# Substitutions in a minibinder against ribosomal protein bS16c

Target, small ribosomal subunit protein bS16c: MVKLRLKRCGRKQRAVYRIVAIDVRSRREGKDLQKVGFYDPIKNQTYLNVPAILYFLEKGAQPTETVQDILKKAEVFKELRLNQPKFN

Starting minibinder, 94 residues: NELKEMLKNNLRIINLNEGESGKKKEPYELPPSGASESERKRRAKKFIMKMAKSSLEYGYTLDEITDLVMWLLGDYYDITEDEVKSYIKEVMNQ

Predicted structure:
Amino acid sequence: MVKLRLKRCGRKQRAVYRIVAIDVRSRREGKDLQKVGFYDPIKNQTYLNVPAILYFLEKGAQPTETVQDILKKAEVFKELRLNQPKFN
Amino acid sequence: NELKEMLKNNLRIINLNEGESGKKKEPYELPPSGASESERKRRAKKFIMKMAKSSLEYGYTLDEITDLVMWLLGDYYDITEDEVKSYIKEVMNQ
């Protein structure tokens, strides 16, 4: 199962968050499959690699609640709806 | 490798800024498949300089901005850290 989740990182005294696709079944090898975005809470800015996100959503990836909110604001799910069956 | 090749041709980055009053943010989209490497580099430079200007206002250092740019674009563009630093320094001198 692949999740789209935030991963805290950054330099000293500056916490920023990477948005990554990760396989949760590989706990010990904990490998990120792909970088798909970046959230900077200091600037209140979010950068999204939308084609990468759509690719993983089409493969059944599950965003965490926080990532889902970000994708909703960016209207990413509207693009998925045009190309795929509906999700609920 | 097939995923990276597909993404190189269709990479799109959207900047959502909610902290500025009254301003609408336009998504930043890099050119689709078929664009020349020179056009893709030109648009990447424009994106880098825009992001550097914003980040410098928040007190980010040259190295911090370089790390962010290389993380976002380094897999998709033929750009180097030195090129990115040069663009950021250009903004610093404006």

All structures and binding outcomes described here come from computation, and none has been measured.

The site centers on an exposed strand of the target. Binder strand 1 pairs with it, forming backbone hydrogen bonds to target Thr46, Leu48 and Val50. Binder helix 1 lies against target Pro51, Ala52, Tyr55 and Phe56. Helices 2 and 3 cover the target's aromatic Phe38 and Tyr47 and reach a largely basic rim that includes Arg11, Arg14, Arg18, Lys35 and Lys43.

Each design is built from and compared with the reference, meaning the best design so far. The starting sequence is the first reference.

## Design 1: L16G

L16G decreases predicted affinity. In the reference, binder Leu16 sits in strand 1, where its backbone hydrogen bonds to target Thr46 and its side chain rests against target Lys73 and Ala74. The glycine design yields no reliable bound structure, so its contacts are unknown. Glycine can still form backbone hydrogen bonds, but it offers no side chain to bury and makes a strand more flexible, and either effect could explain the loss. Leu16 stays.

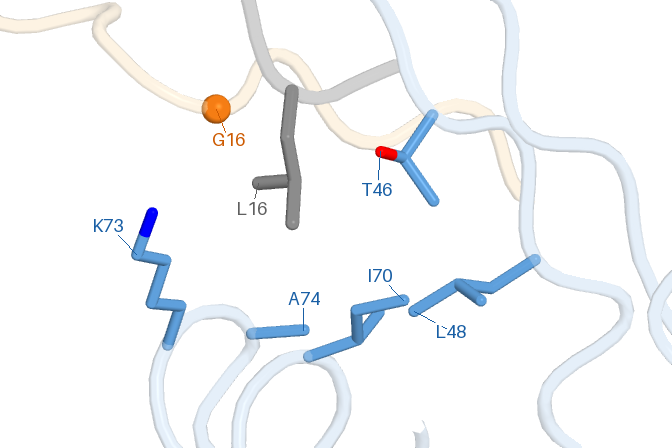
L16G laid onto the reference pose, with the old side chain in gray, the new residue in orange and target Thr46, Leu48, Ile70, Lys73 and Ala74 in blue. These views use one predicted model apiece and draw its polar contacts as dashes; the description keeps to bonds found in a majority of the models.

## Design 2: Y58E/Y60D/W71Q

Computed binding goes down with Y58E/Y60D/W71Q. Each substitution removes an aromatic side chain from the interface. Binder Tyr58 in helix 2 covers target Ile42 and Lys43, while Tyr60 in the following loop touches target Arg14 and Lys43 and hydrogen bonds to Asp40. Binder Trp71 in helix 3 lies across target Arg18, Lys35 and Phe38.

The new design cannot be placed with confidence. Acidic residues might seem suited to a basic rim, but smaller polar groups probably cannot replace the broad surfaces of the rings. The cost of each substitution is unresolved, and none is kept.

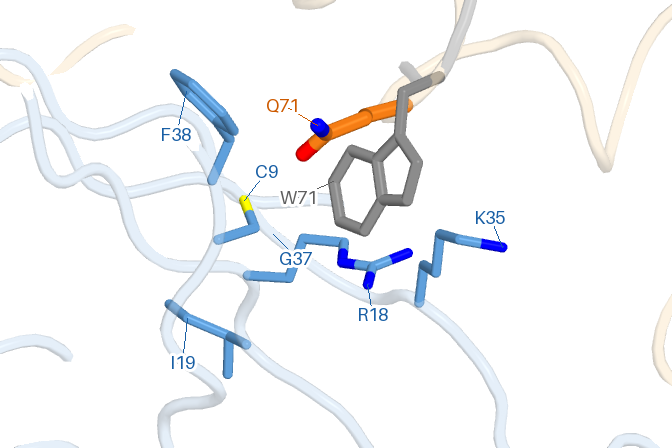
W71Q with target Cys9, Arg18, Ile19, Lys35, Gly37 and Phe38.

## Design 3: L16V

L16V leaves predicted affinity about the same. Binder Val16 retains the backbone bond to target Thr46 and the contact with Ala74, and it leans on Thr46 in place of Lys73. Read alongside the glycine result, this suggests that the position needs a nonpolar side chain that sits well in a strand, though not necessarily one as long as leucine. The reference keeps Leu16.

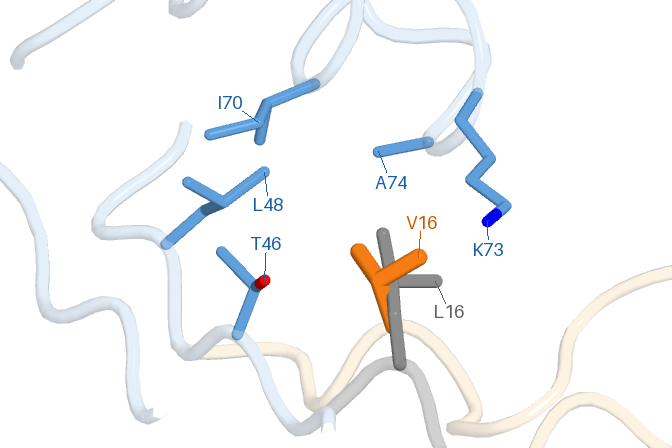
L16V beside target Thr46, Leu48, Ile70, Lys73 and Ala74.

## Design 4: L7A/L11V/E64Y

L7A/L11V/E64Y is strongly disfavored by the calculation. In the reference, binder Leu7 in helix 1 meets target Pro51 and Ala52, loop residue Leu11 only grazes target Asn49, and Glu64 in helix 3 lies against target Arg11.

No dependable complex emerges for this design. Alanine may leave a gap under helix 1, valine may strain the loop, and tyrosine removes a negative charge near the target's arginines. These explanations cannot be separated here, and all three substitutions are dropped.

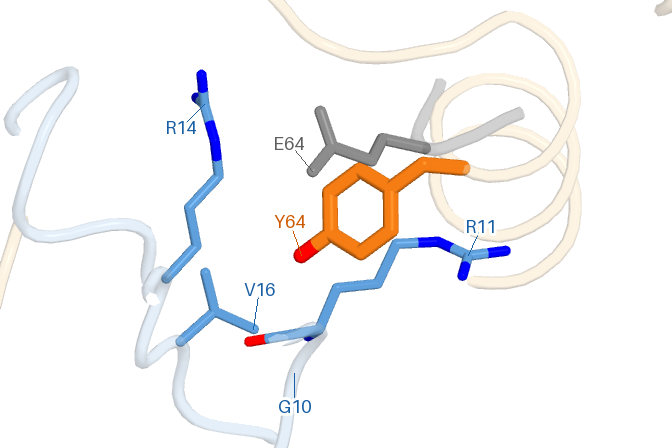
E64Y laid onto the reference pose, near target Gly10, Arg11, Arg14 and Val16.

## Design 5: L3I/L72A

With L3I/L72A, predicted affinity decreases. Binder Leu3 in helix 1 normally contacts target Tyr55 and Phe56, and binder Leu72 in helix 3 contacts target Tyr47. The modelled pose is too uncertain to show what replaces these interactions. Isoleucine branches closer to the backbone and alanine is much shorter, so either could spoil the fit against an aromatic surface. Both leucines remain.

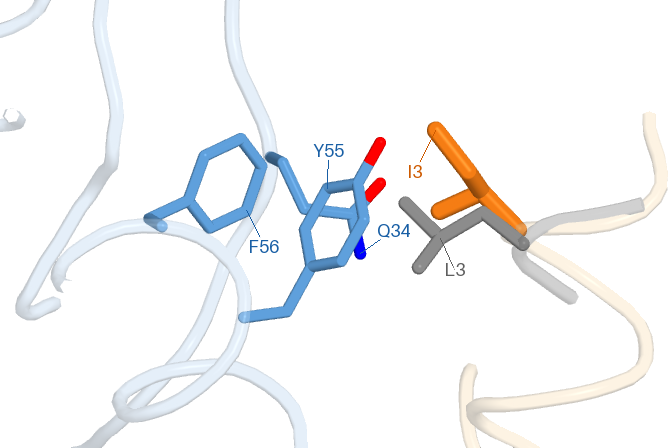
L3I with target Gln34, Tyr55 and Phe56.

## Design 6: I14D/Y76W

The calculation disfavors I14D/Y76W. Binder Ile14, in the paired strand, bonds through its backbone to target Leu48 and sets its side chain against Val50. Binder Tyr76 in helix 3 hydrogen bonds to target Gln34 and Asn49.

Without a trustworthy pose for the new design, the explanation rests on chemistry. Aspartate would bring a charge into nonpolar surroundings and is a poor strand former, while tryptophan lacks the tyrosine hydroxyl. Either could be responsible, and the reference is unchanged.

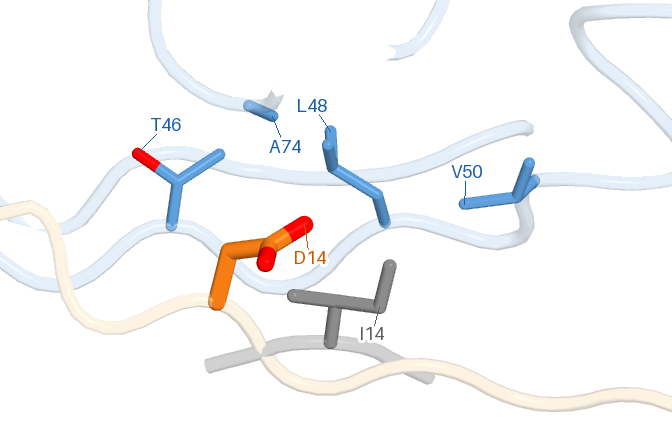
I14D among target Thr46, Leu48, Val50 and Ala74.

## Design 7: N15V/K23L

N15V/K23L increases predicted affinity. Binder Val15 lies against target Tyr47 as asparagine did, but it is nonpolar and better suited to a strand. In strand 2, binder Lys23 has no consistent partner, whereas Leu23 rests on target Lys73, whose long hydrocarbon stem can serve as a packing surface. Elsewhere, binder Asn17 gains a hydrogen bond to target Gln45, and binder Met51 and Leu72 both reach target Phe38.

A steadier strand and added nonpolar contact are plausible causes, although neither substitution is tested alone. This design becomes the reference.

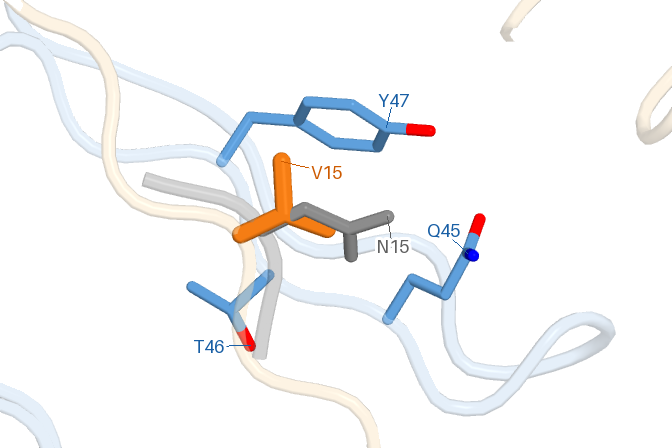
N15V next to target Gln45, Thr46 and Tyr47.

## Design 8: L68Q/D75Y

Computed binding holds roughly level with L68Q/D75Y. Both positions are in binder helix 3. Gln68 preserves the contact with target Phe38, while Tyr75 gives up the aspartate's salt bridge to target Lys35 and merely brushes that residue. Binder Gly59 and Tyr60 lose contact with target Arg14, as does binder Glu64 with target Arg11. A new salt bridge from binder Asp67 to target Arg18 may offset these losses. The pair is not carried forward.

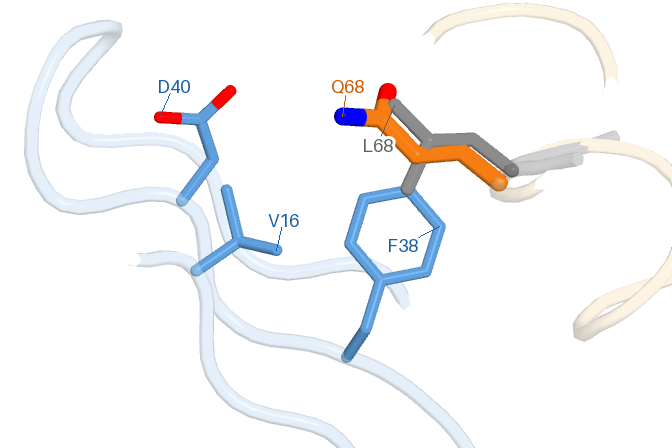
L68Q with target Val16, Phe38 and Asp40.

## Design 9: L72Q

L72Q makes computed binding go down. Binder Gln72 still touches target Phe38 and Tyr47, but it puts a polar amide against two aromatic rings, where shedding water is probably costly. Nearby, binder Met51 loses target Phe38, and binder Trp71 loses both its contact with target Val20 and its hydrogen bond to the Gly37 backbone. An added bond from binder Tyr76 to target Asn49 apparently does not compensate. Leu72 is retained.

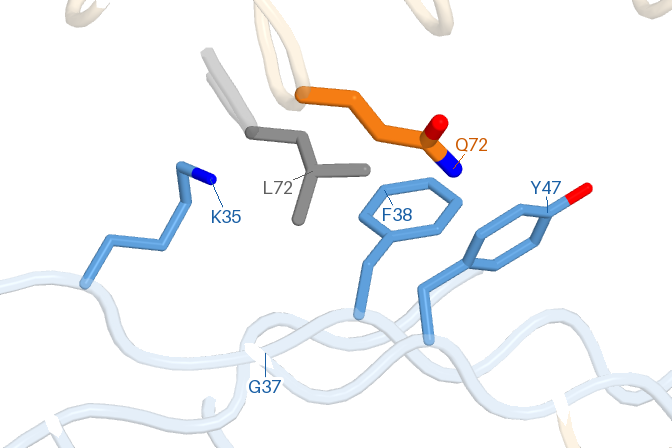
L72Q near target Lys35, Gly37, Phe38 and Tyr47.

## Design 10: S55D

S55D is favored by the calculation. Binder Ser55 in helix 2 hydrogen bonds to target Lys43, and aspartate turns that link into a salt bridge. There are apparent costs: Asp55 lies close to the like charge of target Asp40, binder Tyr60 loses target Lys43, and binder Glu64 loses interactions with target Arg11 and Arg14. The attraction to Lys43 seems to outweigh them. Asp55 joins Val15 and Leu23 in the reference.

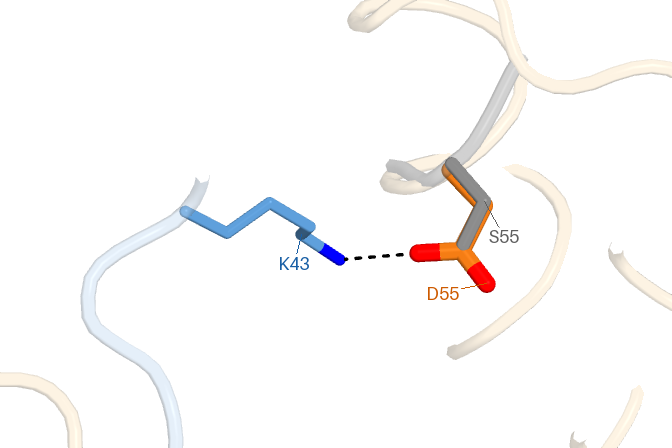
S55D and target Lys43.

## Design 11: E18R

Predicted affinity decreases with E18R. Binder Glu18, in strand 1, pairs its backbone with target Asn44 and forms a salt bridge to target Lys73. Arginine keeps the backbone pairing but places a positive charge beside that lysine. Packing also thins along the strand, as binder Ile13 loses target Leu48 and Asn49 and binder Leu16 loses Lys73. Exchanging attraction for repulsion is the likely cause, and Glu18 stays.

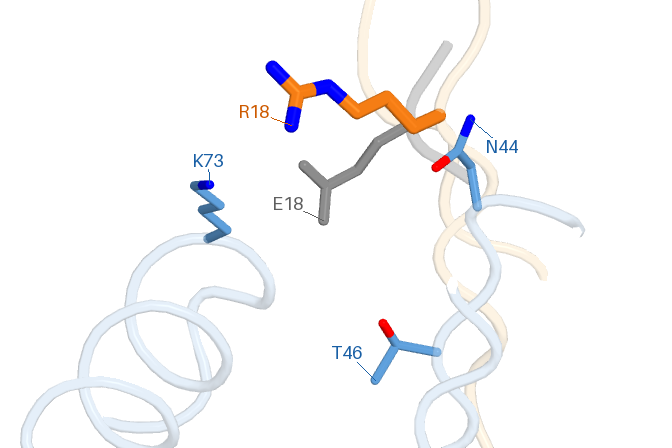
E18R with target Asn44, Thr46 and Lys73.

## Design 12: R12W/L23E/D55S

R12W/L23E/D55S is disfavored by the calculation. In binder strand 1, Trp12 maintains the backbone bond to target Val50 and the packing against Val50 and Pro51, but it cannot reproduce arginine's salt bridge to target Glu79. Binder Glu23 makes no lasting contact, even though its charge complements target Lys73. Binder Ser55 returns to a simple hydrogen bond with target Lys43.

The reversal at position 55 probably contributes, given design 10, but the shares of the other two are unknown. The reference stands.

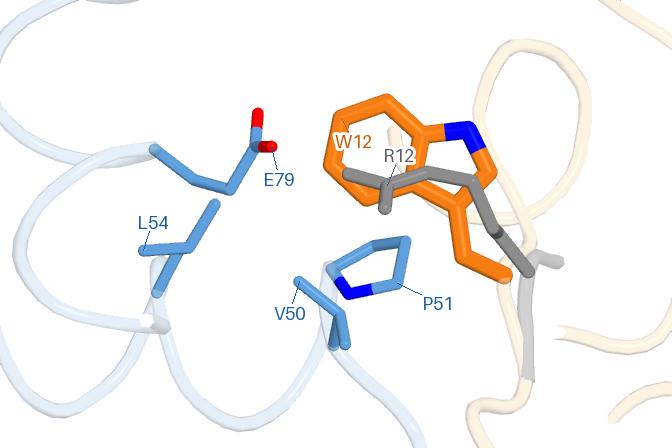
R12W beside target Val50, Pro51, Leu54 and Glu79.

## Design 13: L23Q/G59W

For L23Q/G59W, computed binding goes down. Binder Gln23 still lies on target Lys73. In the loop after helix 2, binder Gly59 only skims target Arg14, whereas Trp59 settles against target Lys43. Binder Ile13 and Leu16 lose some packing along the target strand, while binder Ile14 gains target Leu48 and binder Leu68 gains target Tyr47.

These mixed changes do not clearly explain the result. The loop may need glycine's flexibility, or position 23 may prefer a nonpolar residue. Neither substitution is kept.

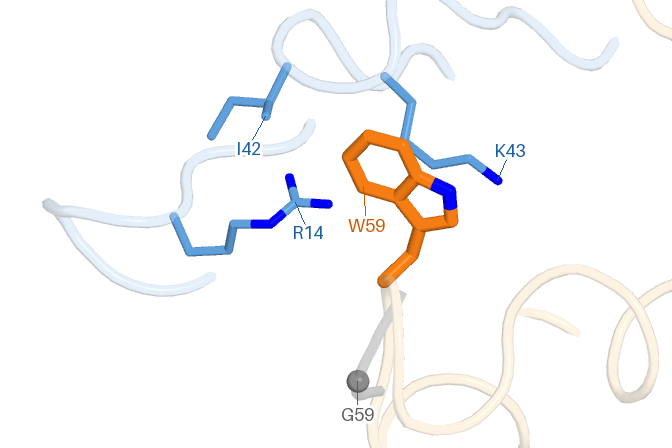
G59W with the reference binder laid onto the new pose, near target Arg14, Ile42 and Lys43.

## Design 14: S21E/K50R

S21E/K50R has little effect on predicted affinity. Binder position 21, in a loop, and position 50, in helix 2, make no persistent contact with the target before or after substitution. Binder Leu3 loses its contact with target Gln34 at no evident cost. The reference remains as it is.

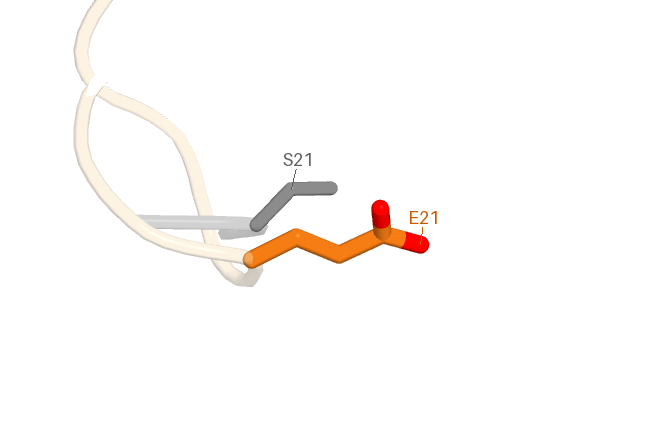
S21E, with no target residue close enough to be drawn.

## Design 15: P31A/L62I/W71Y

With P31A/L62I/W71Y, predicted affinity increases greatly. Binder positions 31, in a loop, and 62, in helix 3, have no regular target partner in either design. At position 71, tyrosine keeps tryptophan's contacts with target Arg18, Lys35 and Phe38 and lies against Gly37 instead of Val20. It hydrogen bonds to the target backbone at both Ile19 and Gly37, where tryptophan reaches only Gly37. Binder Glu64 also regains its salt bridge to target Arg14, while binder Asp75 and Tyr76 each give up an interaction with target Lys35.

A hydroxyl can both donate and accept hydrogen bonds, which makes Tyr71 a plausible contributor. It is not isolated, however, and Ala31 or Ile62 could act through the binder's fold. All three enter the reference.

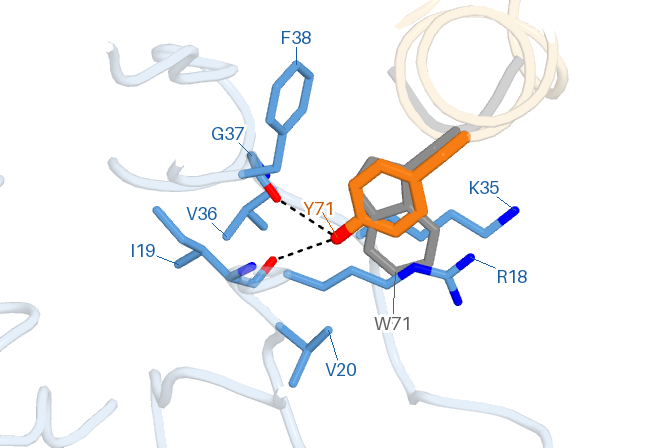
W71Y among target Arg18, Ile19, Val20, Lys35, Gly37 and Phe38.

## Design 16: K53R

Computed binding is essentially unchanged by K53R. The substitution preserves the positive charge at this position in binder helix 2, and neither side chain engages the target consistently. Lys53 stays.

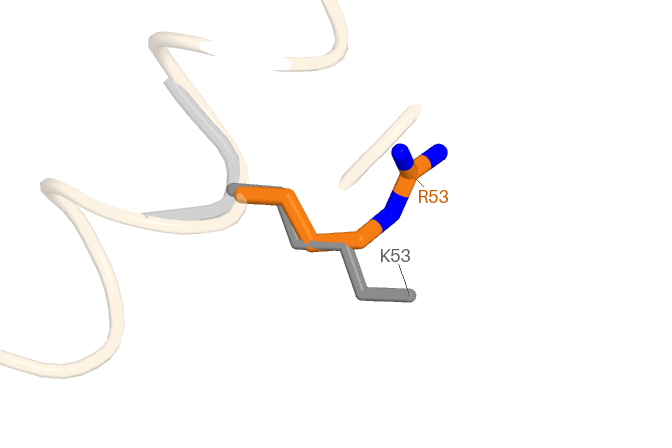
K53R, with no target residue near enough to appear.

## The final design

The best design overall is design 15, which carries N15V/K23L/P31A/S55D/L62I/W71Y. Its predicted affinity is far higher than that of the starting minibinder, and its interface is modelled with confidence.

Final sequence: NELKEMLKNNLRIIVLNEGESGLKKEPYELAPSGASESERKRRAKKFIMKMAKSDLEYGYTIDEITDLVMYLLGDYYDITEDEVKSYIKEVMNQ

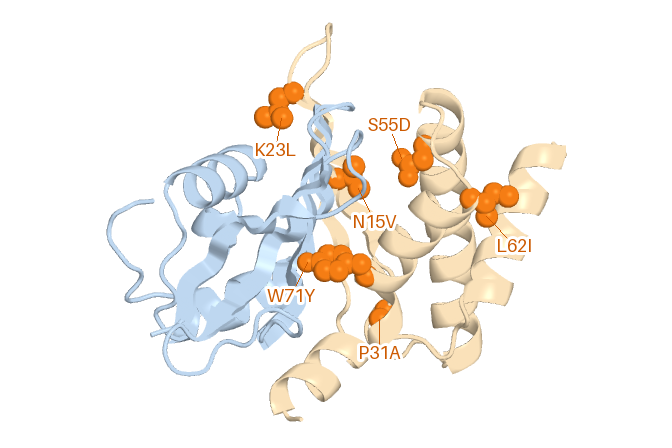
The whole final complex, with the target in pale blue, the binder in pale orange and side chains that differ from the start as orange spheres.

## What this target wants from a binder

The predictions favor a binder strand whose positions 12, 14, 16 and 18 pair with the backbone of target Val50, Leu48, Thr46 and Asn44. Its middle is best kept nonpolar, with Ile14, Val15 and either leucine or valine at 16. Its ends carry complementary charges, Arg12 for target Glu79 and Glu18 for target Lys73, and binder Leu23 adds packing against that same lysine.

Around the strand, the favored designs cover the target's nonpolar patches. Binder Phe47, Met51 and Leu72 shield the surface formed by target Phe38 and Tyr47, while binder Leu3 and Leu7 meet the helix bearing target Pro51 and Tyr55. At binder position 71, the best design has a tyrosine that combines ring packing with hydrogen bonds to the target backbone. On the rim, the predictions favor Asp55 opposite target Lys43, with binder Tyr58, Gly59 and Tyr60 retained nearby.

Single substitutions give the clearest warnings: the calculation disfavors glycine at binder position 16, arginine at 18 and glutamine at 72. Combined substitutions suggest, less directly, avoiding a charge at 14, shorter side chains at 7 and 72, and the removal of interface aromatics. The changes tried at positions 21, 50 and 53, which have no steady partner on the target, leave predicted affinity about where it is.